# An antibody Fv against a DUF4314 domain-containing protein

We start with an antibody Fv that sits across the strands of its target, with its heavy chain reaching over to a helix. The target is a DUF4314 domain-containing protein from the Terrabacteria group.

Here is the target: MLKPGTWVKLIHMSDPYAPVPAGTYGIVTFIDSMGTAHVAWENGSSLGLIPGEDEFEIVADLAEIQGKSTG

And here is our starting design: VH: QVQLVQSGAEVKKPGASVKVSCKASGYRFALYLMHWVRQAPGQGLEWMGYIAPRLNNIKYNEKFKGKATMTSDTSASTAYMELSSLRSDDTAVYYCARLLVDTESFDYWGQGTTVTVSS VL: DIVMTQSPSTLSASVGDRVTITCKASQSVGDDLAWYQQKPGKAPKLLISDASTLQSGVPSRFSGSGSGTEFTLTISSLQPDDFATYFCQQYAIPTLTFGQGTKLEIK

Here is the predicted structure of the unmutated complex.
């Protein structure tokens, strides 16, 4: 279950117009009453995740984030 | 040993500004939300908002938009909150906190910064 | 905003008593409810998360129950260290909100 403060990695958005590429990291900022996880993505997007529709990984080892260069 | 160490008490006159700092140690500061919570004398707790430092993403409680400005300096592992146009009802203890309530996570709070606004 | 209402506002009790503090939410928060203890001059301390999950290092005499809109913190046998103010907090929906507090006093 996603909670605020959870880091995620996007695998696939079901929305073909999503401005967030696969592999992008973000932090969950809140969960709305519809169950959408609002995410601050590293690319600057705030596009929400819909659990069960969008594919993502919960980042368990935060060293994965520090090891990534967005440069 | 996670620590959040806040700047010292402030006494201000109405109309002034104050900037409270919160220096983090013992964890990767940039990767966690930092919350600000205030407590007026003899009162309960009010959530003011959070910052996600790595992303500079900020959410304010609507009540404090225009009053509070949250920033961070990831190279110094420090979060800041500036309060503008101070009034006597801004007198409170202001806490920074890392609120992480799932899994094996624990909450961590700064010691609080007392801001007193008096004429 | 979700309004969190605690009762009672003040509770007088003796060591060894069983005490119960109630928190009501103005709309469902599911299980996204925490309980905090605060002693004078100190920051709050998390006791219970997810309505009923006891935090590490918190004595087992503390327990939480409820879901949705009604929640209860219970202290099964009050100890001298337990005299403090208790707050509930919802984290289901921003703005995050706290209850007004319950002051637990000795007597």
């Amino acid at each position: 279950m996603l909670k605020p403060g959870t880091w995620v990695k996007l695998i696939h958005m079901s929305d073909p117009y999503a401005p967030v590429p696969a592999g992008t990291y973000g932090i969950v900022t809140f969960i709305d009453s519809m169950g959408t996880a609002h995410v601050a993505w590293e690319n600057g997007s705030s596009l929400g995740l819909i659990p069960g529709e969008d594919e993502f990984e919960i980042v368990a080892d935060l060293a994965e984030i520090q090891g990534k260069s967005t440069g | 040993q996670v620590q959040l160490v806040q700047s010292g008490a402030e006494v201000k006159k109405p109309g002034a500004s104050v900037k409270v700092s919160c220096k983090a140690s013992g964890y990767r500061f940039a990767l966690y939300l930092m919350h600000w919570v205030r407590q007026a004398p003899g009162q309960g707790l009010e959530w003011m908002g959070y910052i996600a430092p790595r992303l500079n993403n900020i959410k304010y409680n609507e009540k404090f938009k225009g009053k509070a400005t949250m920033t961070s300096d990831t190279s110094a592992s420090t979060a800041y909150m500036e309060l503008s146009s101070l009034r006597s009802d801004d007198t409170a203890v202001y806490y920074c906190a890392r609120l992480l309530v799932d899994t094996e996570s624990f909450d961590y709070w700064g010691q609080g910064t007392t801001v007193t606004v008096s004429s | 905003d979700i309004v969190m209402t605690q009762s009672p506002s003040t509770l007088s009790a003796s060591v060894g008593d069983r005490v119960t503090i109630t928190c009501k939410a103005s709309q469902s928060v599911g299980d996204d409810l925490a309980w905090y203890q605060q002693k004078p001059g100190k920051a709050p301390k998390l006791l219970i998360s997810d309505a009923s999950t006891l935090q590490s290092g918190v004595p087992s005499r503390f327990s939480g129950s409820g879901s949705g809109t009604e929640f209860t913190l219970t202290i099964s046998s009050l100890q001298p260290d337990d005299f403090a103010t208790y707050f509930c907090q919802q984290y289901a929906i921003p703005t995050l909100t706290f209850g007004q507090g319950t002051k637990l006093e000795i007597k």

Every structure and outcome we discuss is a computed prediction, untested by experiment. Numbering runs sequentially along each chain.

In CDR-H1, heavy-chain Arg28, Leu31 and Tyr32 gather around Leu62 of the target's helix. Heavy-chain Leu31, Arg54 and Leu55 surround target Trp7, and that arginine forms a salt bridge with target Glu42. Heavy-chain Leu33 lies over target Gly5 and Ile27. Light-chain Pro94 rests on target Phe30, while light-chain Asp32 and Asp50 pair with target Lys3.

We compare each mutant with its parent, the best design up to that point.

## The heavy-chain loops

Our first mutant has leucine in place of heavy-chain Arg28. On this prediction, the swap would make binding stronger. Arginine lies against target Leu62 and Gln66 and hydrogen-bonds to both, whereas leucine simply rests on Gln66. Heavy-chain Arg54 also picks up target Thr70. Perhaps a compact nonpolar side chain suits this helix because exposed hydrogen bonds must compete with water. This mutant becomes the parent.

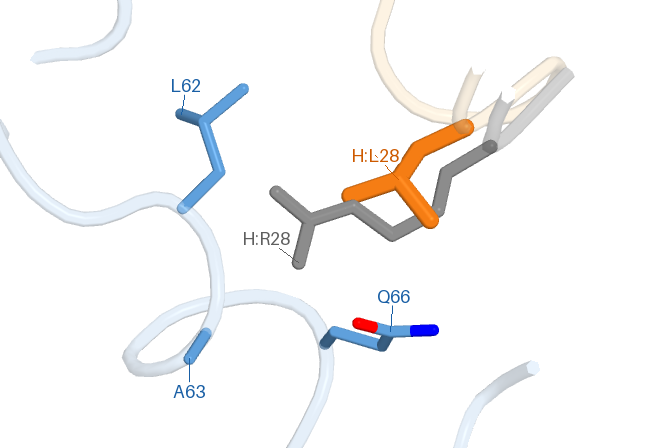
Leucine (orange) replaces heavy-chain Arg28 (gray) beside target Leu62, Ala63 and Gln66 (blue). These views use one predicted model apiece and draw its polar contacts as dashes; the text goes by what most predictions agree on, which may be fewer bonds.

Next comes glycine in place of heavy-chain Asp102, in CDR-H3. This mutant is likely to bind about as well as the parent. Aspartate only grazes target Lys3, and glycine grazes Lys3 and Pro4, so there seems little to lose. Elsewhere, heavy-chain Glu104 gains target Pro4 while heavy-chain Leu33 loses target Gly5. We keep the parent.

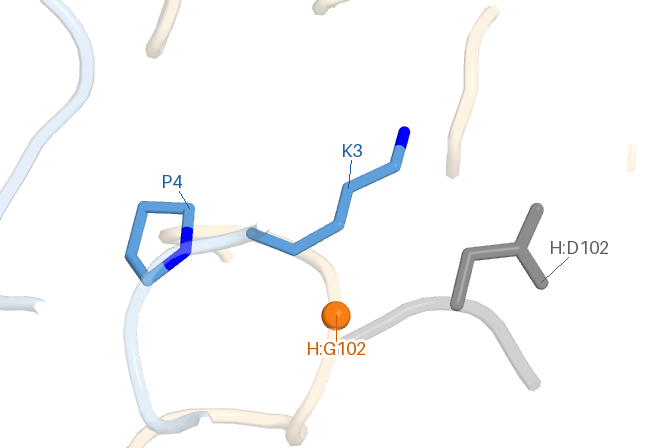
Glycine replaces heavy-chain Asp102 near target Lys3 and Pro4.

Now take threonine in place of heavy-chain Leu55, in CDR-H2. Predicted engagement of the target wanes sharply. Leucine fits against target Trp7, Ala40 and Glu42, but the mutant cannot be placed reliably on the target. A shorter, more polar side chain presumably fails to cover that patch, and the leucine stays.

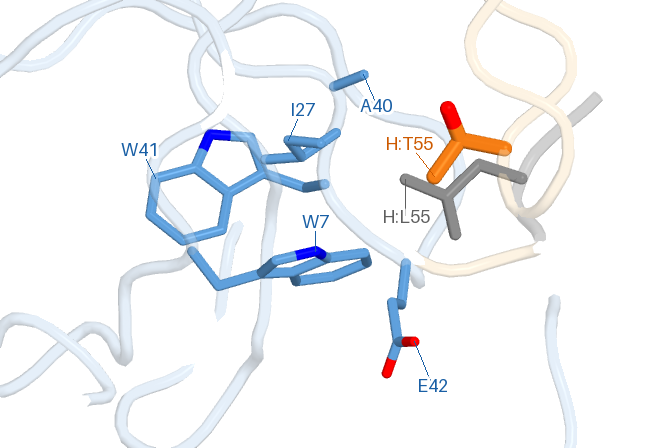
Threonine replaces heavy-chain Leu55 among target Trp7, Ile27, Ala40 and Glu42.

What about isoleucine in place of heavy-chain Leu33? The modelled interface is plausibly more stable. Both isomers touch target Gly5 and Ile27, so the local contacts don't explain the gain, although heavy-chain Glu104 now meets target Pro4. We carry the isoleucine forward.

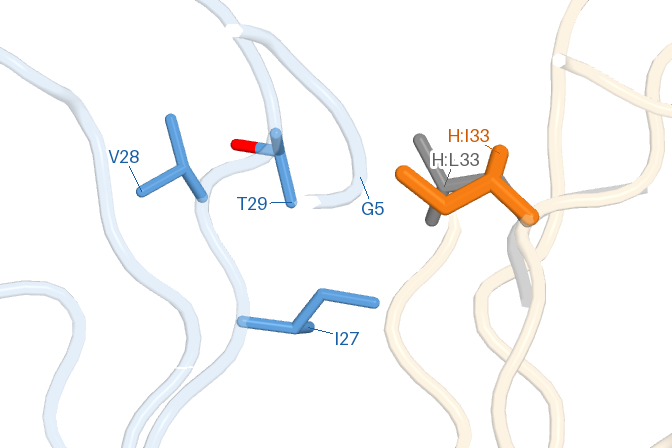
Isoleucine replaces heavy-chain Leu33 over target Gly5, Ile27 and Thr29.

The next mutant combines heavy-chain swaps: tyrosine in place of Leu31, glutamate in place of Arg54 and tyrosine in place of Leu99. With the parent as baseline, they greatly lower predicted affinity. In the parent, heavy-chain Leu31 spans target Trp7 and the helix, heavy-chain Arg54 pairs with target Glu42, and heavy-chain Leu99 touches target Pro4. We have no trustworthy arrangement for the mutant. Repulsion between the glutamates is a reasonable suspect, but we cannot separate the swaps, and none is kept.

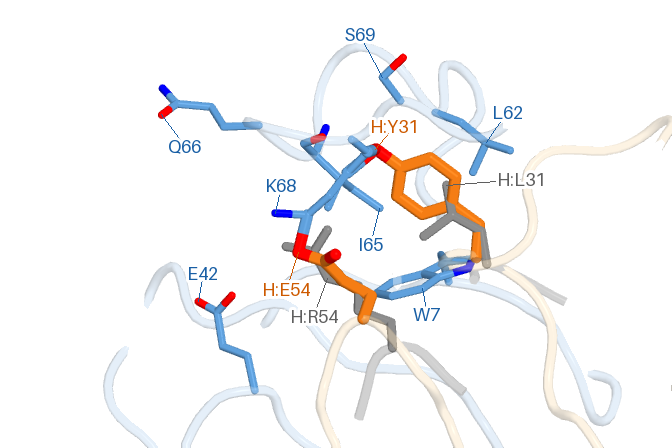
Glutamate replaces heavy-chain Arg54 and tyrosine replaces heavy-chain Leu31, near target Trp7, Glu42, Leu62 and Ile65.

## Around target Pro4 and Ile27

Consider glutamine in place of heavy-chain Leu99. By this prediction, binding would be much weaker. Leucine sits against target Pro4, while glutamine merely brushes Pro4 and Gly5. Heavy-chain Ile33 and Val101 both lose target Gly5, and heavy-chain Arg54 loses a hydrogen bond to the backbone of target Lys68, though heavy-chain Asp102 gains target Lys3. This particular parent may rely on the leucine to seat its loop, and we leave it unchanged.

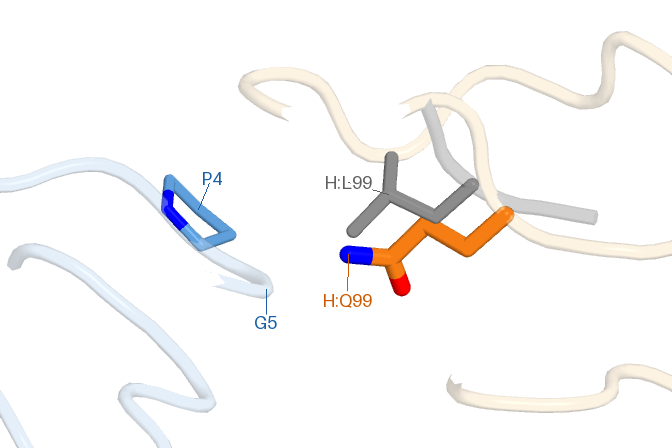
Glutamine replaces heavy-chain Leu99 beside target Pro4 and Gly5.

Over in CDR-H2, we have isoleucine in place of heavy-chain Ala52. This mutant is expected to bind far more avidly than the parent. Alanine hardly reaches target Ile27, whereas isoleucine settles against it, probably filling a gap over a hydrophobic side chain. Heavy-chain Ile33 lets go of target Gly5, apparently an affordable loss. This is our new parent.

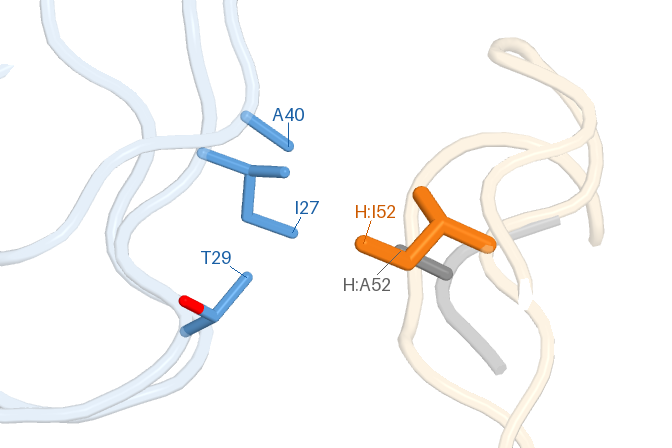
Isoleucine replaces heavy-chain Ala52 near target Ile27, Thr29 and Ala40.

With lysine in place of heavy-chain Leu100, computed engagement persists essentially unchanged. Leucine only skims target Pro4, and lysine makes no lasting contact, so this side chain seems to contribute little to the interface. The parent stands.

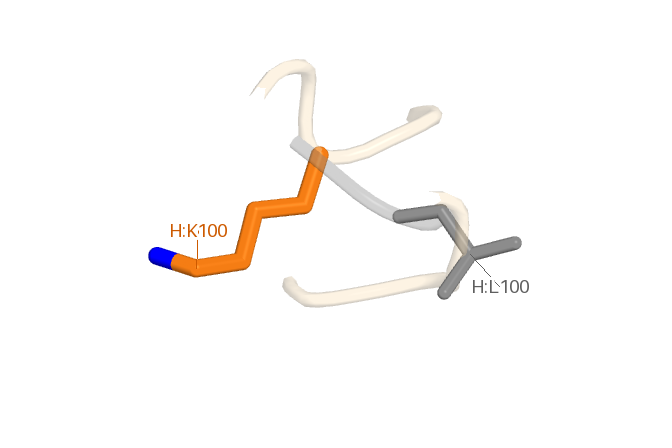
Lysine replaces heavy-chain Leu100, with no target residue near enough to draw.

Now we combine glutamine in place of Leu99, glycine in place of Asp102 and isoleucine in place of Glu104, all in the heavy chain. The predicted interface is plausibly more stable. In this parent, neither Leu99 nor Glu104 holds the target steadily, and Asp102 just grazes target Lys3. Afterwards, the glycine's backbone hydrogen-bonds to the backbone of target Pro4, the isoleucine lies against that proline, and the glutamine brushes it. Heavy-chain Leu31 loses target Gln66.

Remember that, in earlier parents, the glutamine alone is very costly and the glycine alone is neutral. Context evidently matters, and the loop may now grip the proline differently. We carry all three swaps forward without crediting any one.

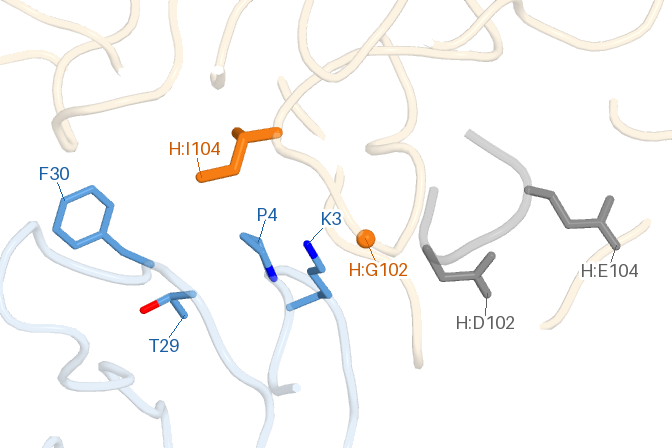
Glycine replaces heavy-chain Asp102 and isoleucine replaces heavy-chain Glu104, shown with target Lys3, Pro4, Thr29 and Phe30.

## Around target Trp7 and Phe30

Here is phenylalanine in place of heavy-chain Leu31. It keeps predicted affinity at about the parent's baseline. The backbone hydrogen bond to target Trp7 survives, as does packing against target Trp7, Leu62 and Ile65. The ring adds target Gln66, but heavy-chain Tyr32 loses target Leu62, which may be an even trade. We stay with leucine.

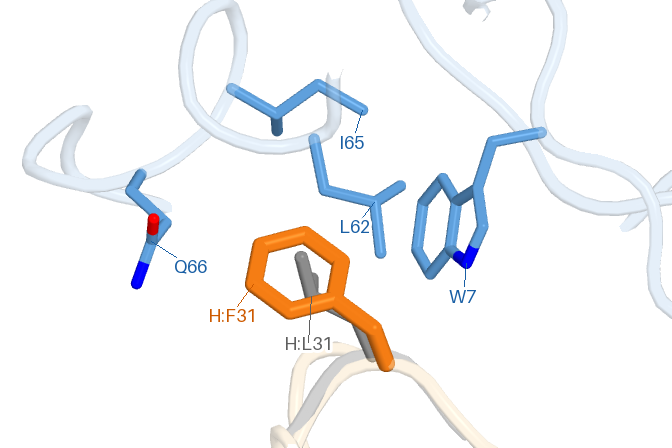
Phenylalanine replaces heavy-chain Leu31 beside target Trp7, Leu62, Ile65 and Gln66.

Turn to CDR-L3, with isoleucine in place of light-chain Tyr91. On this prediction, the swap would weaken binding. Tyrosine lightly touches target Phe30, and isoleucine has no stable contact, while heavy-chain Thr103 gains a backbone hydrogen bond with target Pro4. Those changes hardly explain the loss; the ring may help support neighbouring loops. We retain it.

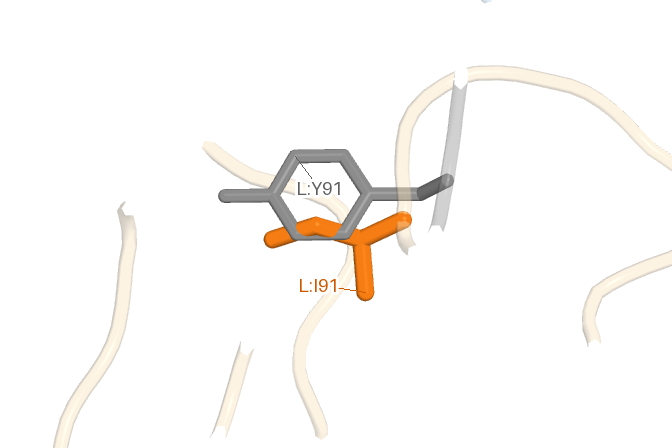
Isoleucine replaces light-chain Tyr91, with no target residue close enough to show.

Back on the heavy chain, take leucine in place of Arg54, tryptophan in place of Gly102 and isoleucine in place of Thr103. This mutant is predicted to bind far less avidly than the parent. Leucine touches target Trp7 and Ser69, but gives up arginine's salt bridge to target Glu42 and its packing and hydrogen bond with target Ile65. The tryptophan keeps the backbone bond to target Pro4 and adds target Lys3, while isoleucine, like threonine, only skims that proline. Losing arginine could well matter, though it isn't isolated here. We drop all three.

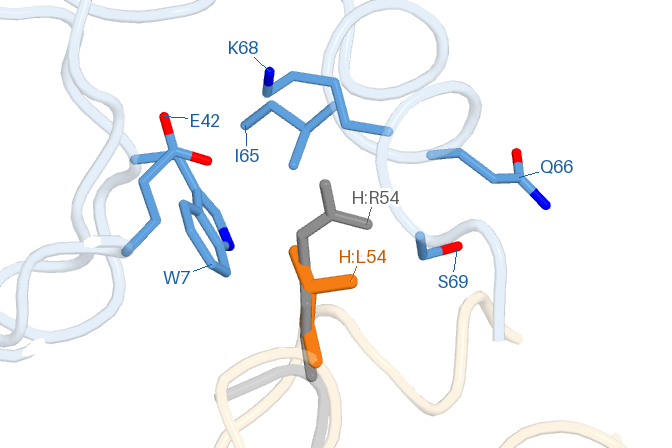
Leucine replaces heavy-chain Arg54 near target Trp7, Glu42, Ile65 and Ser69.

What happens with tryptophan in place of light-chain Pro94? Modelled engagement holds about steady. Either ring leans on target Phe30, and the larger one finds no further partner, so its extra surface appears to go unused. Proline remains.

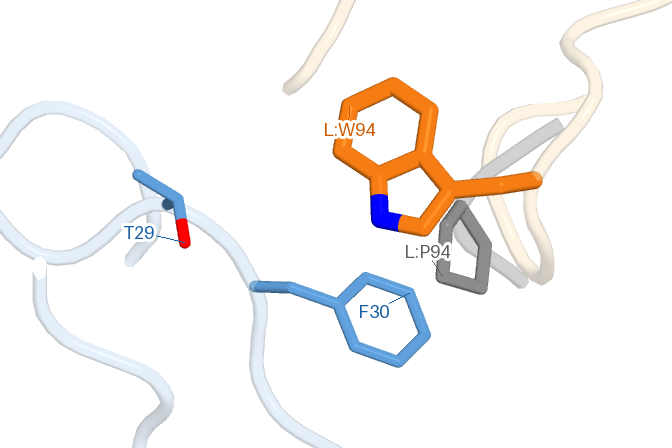
Tryptophan replaces light-chain Pro94 beside target Thr29 and Phe30.

## The strand face and its edges

Next is tryptophan in place of heavy-chain Ile33. The computed interface is plausibly much less stable. Isoleucine contacts target Ile27, and tryptophan reaches both Ile27 and Thr29, so touching more is no guarantee of a better fit. The bulky ring may crowd a space suited to leucine or isoleucine. We keep the parent.

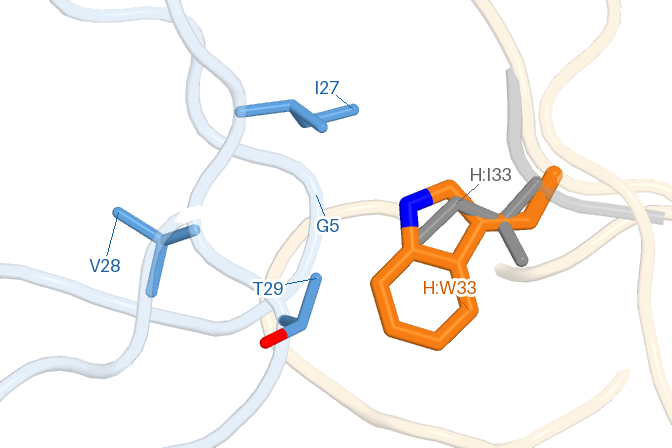
Tryptophan replaces heavy-chain Ile33 over target Gly5, Ile27 and Thr29.

Then we have asparagine in place of heavy-chain Gly102. Relative to the parent, it lowers predicted affinity. The backbone bond to target Pro4 remains, and asparagine adds contact with target Lys3, so the contacts don't account for the decline. Glycine may adopt this loop shape more easily, and it stays.

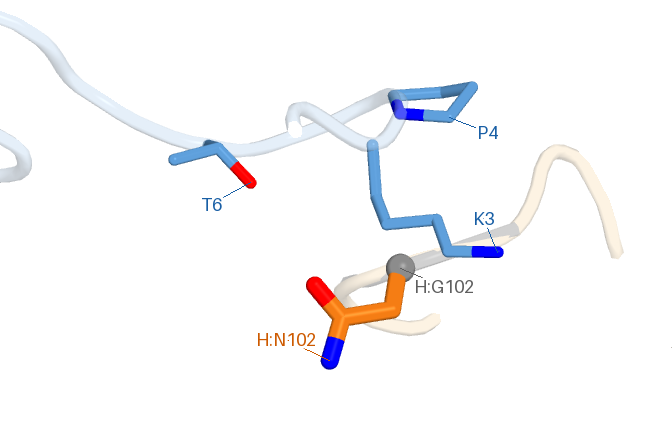
Asparagine replaces heavy-chain Gly102 near target Lys3, Pro4 and Thr6.

Consider serine in place of light-chain Ala92. As predicted here, binding would be much the same. Alanine scarcely reaches target Phe30, and serine finds no regular partner, suggesting a peripheral position. The parent is unchanged.

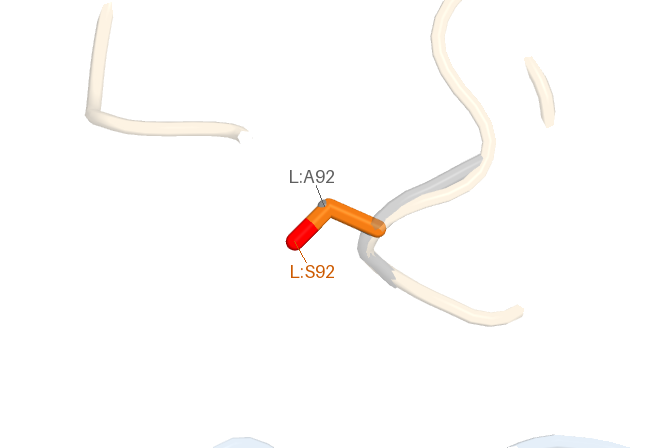
Serine replaces light-chain Ala92, with no target residue within drawing range.

Now take threonine in place of heavy-chain Val101. This mutant is expected to bind about as well as the parent. These similarly shaped side chains both skim target Pro4, Gly5 and Thr6, probably too loosely for a hydroxyl to matter. We keep valine.

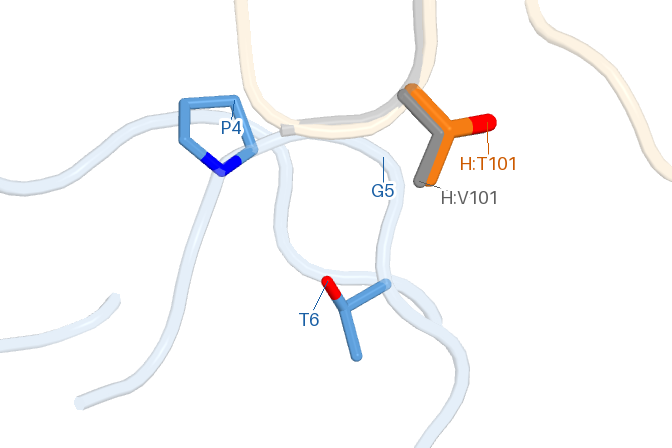
Threonine replaces heavy-chain Val101 beside target Pro4, Gly5 and Thr6.

Another mutant has serine in place of heavy-chain Leu31, glutamate in place of heavy-chain Thr103 and leucine in place of light-chain Ala92. Predicted engagement falls away steeply. Serine preserves the backbone hydrogen bond to target Trp7 but loses the packing against target Trp7, Leu62 and Ile65. The other two positions still only graze target Pro4 and Phe30, respectively. Lost hydrophobic cover is the natural inference, although the swaps come together. None goes forward.

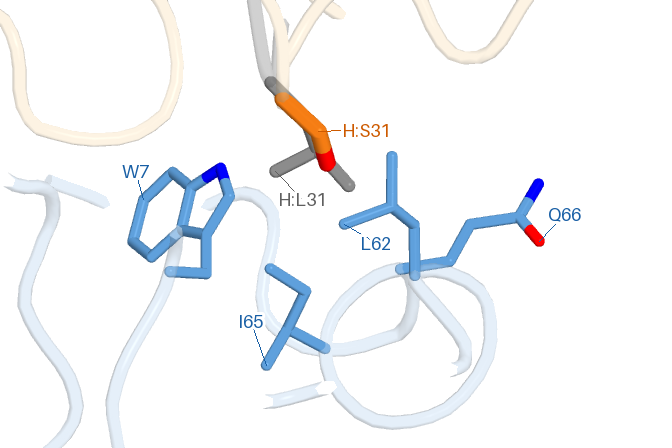
Serine replaces heavy-chain Leu31 near target Trp7, Leu62, Ile65 and Gln66.

## The whole interface

The best design of the series is this: VH: QVQLVQSGAEVKKPGASVKVSCKASGYLFALYIMHWVRQAPGQGLEWMGYIIPRLNNIKYNEKFKGKATMTSDTSASTAYMELSSLRSDDTAVYYCARQLVGTISFDYWGQGTTVTVSS VL: DIVMTQSPSTLSASVGDRVTITCKASQSVGDDLAWYQQKPGKAPKLLISDASTLQSGVPSRFSGSGSGTEFTLTISSLQPDDFATYFCQQYAIPTLTFGQGTKLEIK

It differs from the start by heavy-chain Leu28, Ile33, Ile52, Gln99, Gly102 and Ile104. Its interface is confidently modelled, and it is predicted to bind far better than the starting design.

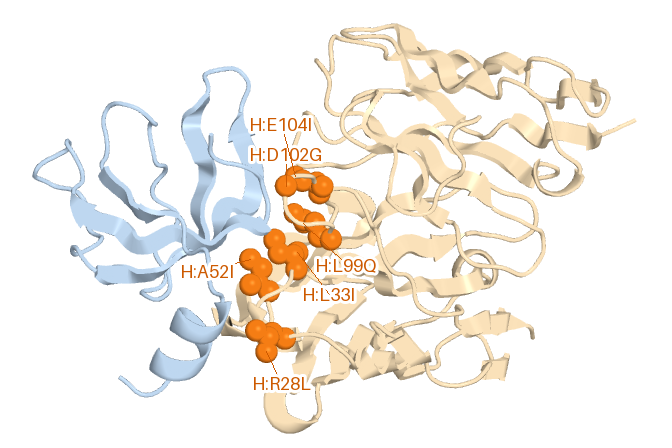
The final complex has the target in pale blue and the binder in pale orange, with side chains that differ from the start as orange spheres.

So what does this target want? The predictions favor well-fitted nonpolar side chains, mostly from the heavy chain: isoleucines at heavy-chain 33 and 52 over target Ile27, leucine at heavy-chain 55 against target Trp7 and Ala40, and leucine at heavy-chain 28 on the helix. Leucine or phenylalanine serves at heavy-chain 31, and proline or tryptophan at light-chain 94.

They also favor keeping heavy-chain Arg54 opposite target Glu42, and meeting target Pro4 with heavy-chain Gly102 and Ile104, although the evidence for the arginine and that isoleucine comes only from combined swaps. They argue against tryptophan at heavy-chain 33, a small polar residue at heavy-chain 55, giving heavy-chain Gly102 a side chain once its backbone is engaged, and trading light-chain Tyr91 for isoleucine, however little that tyrosine touches the target.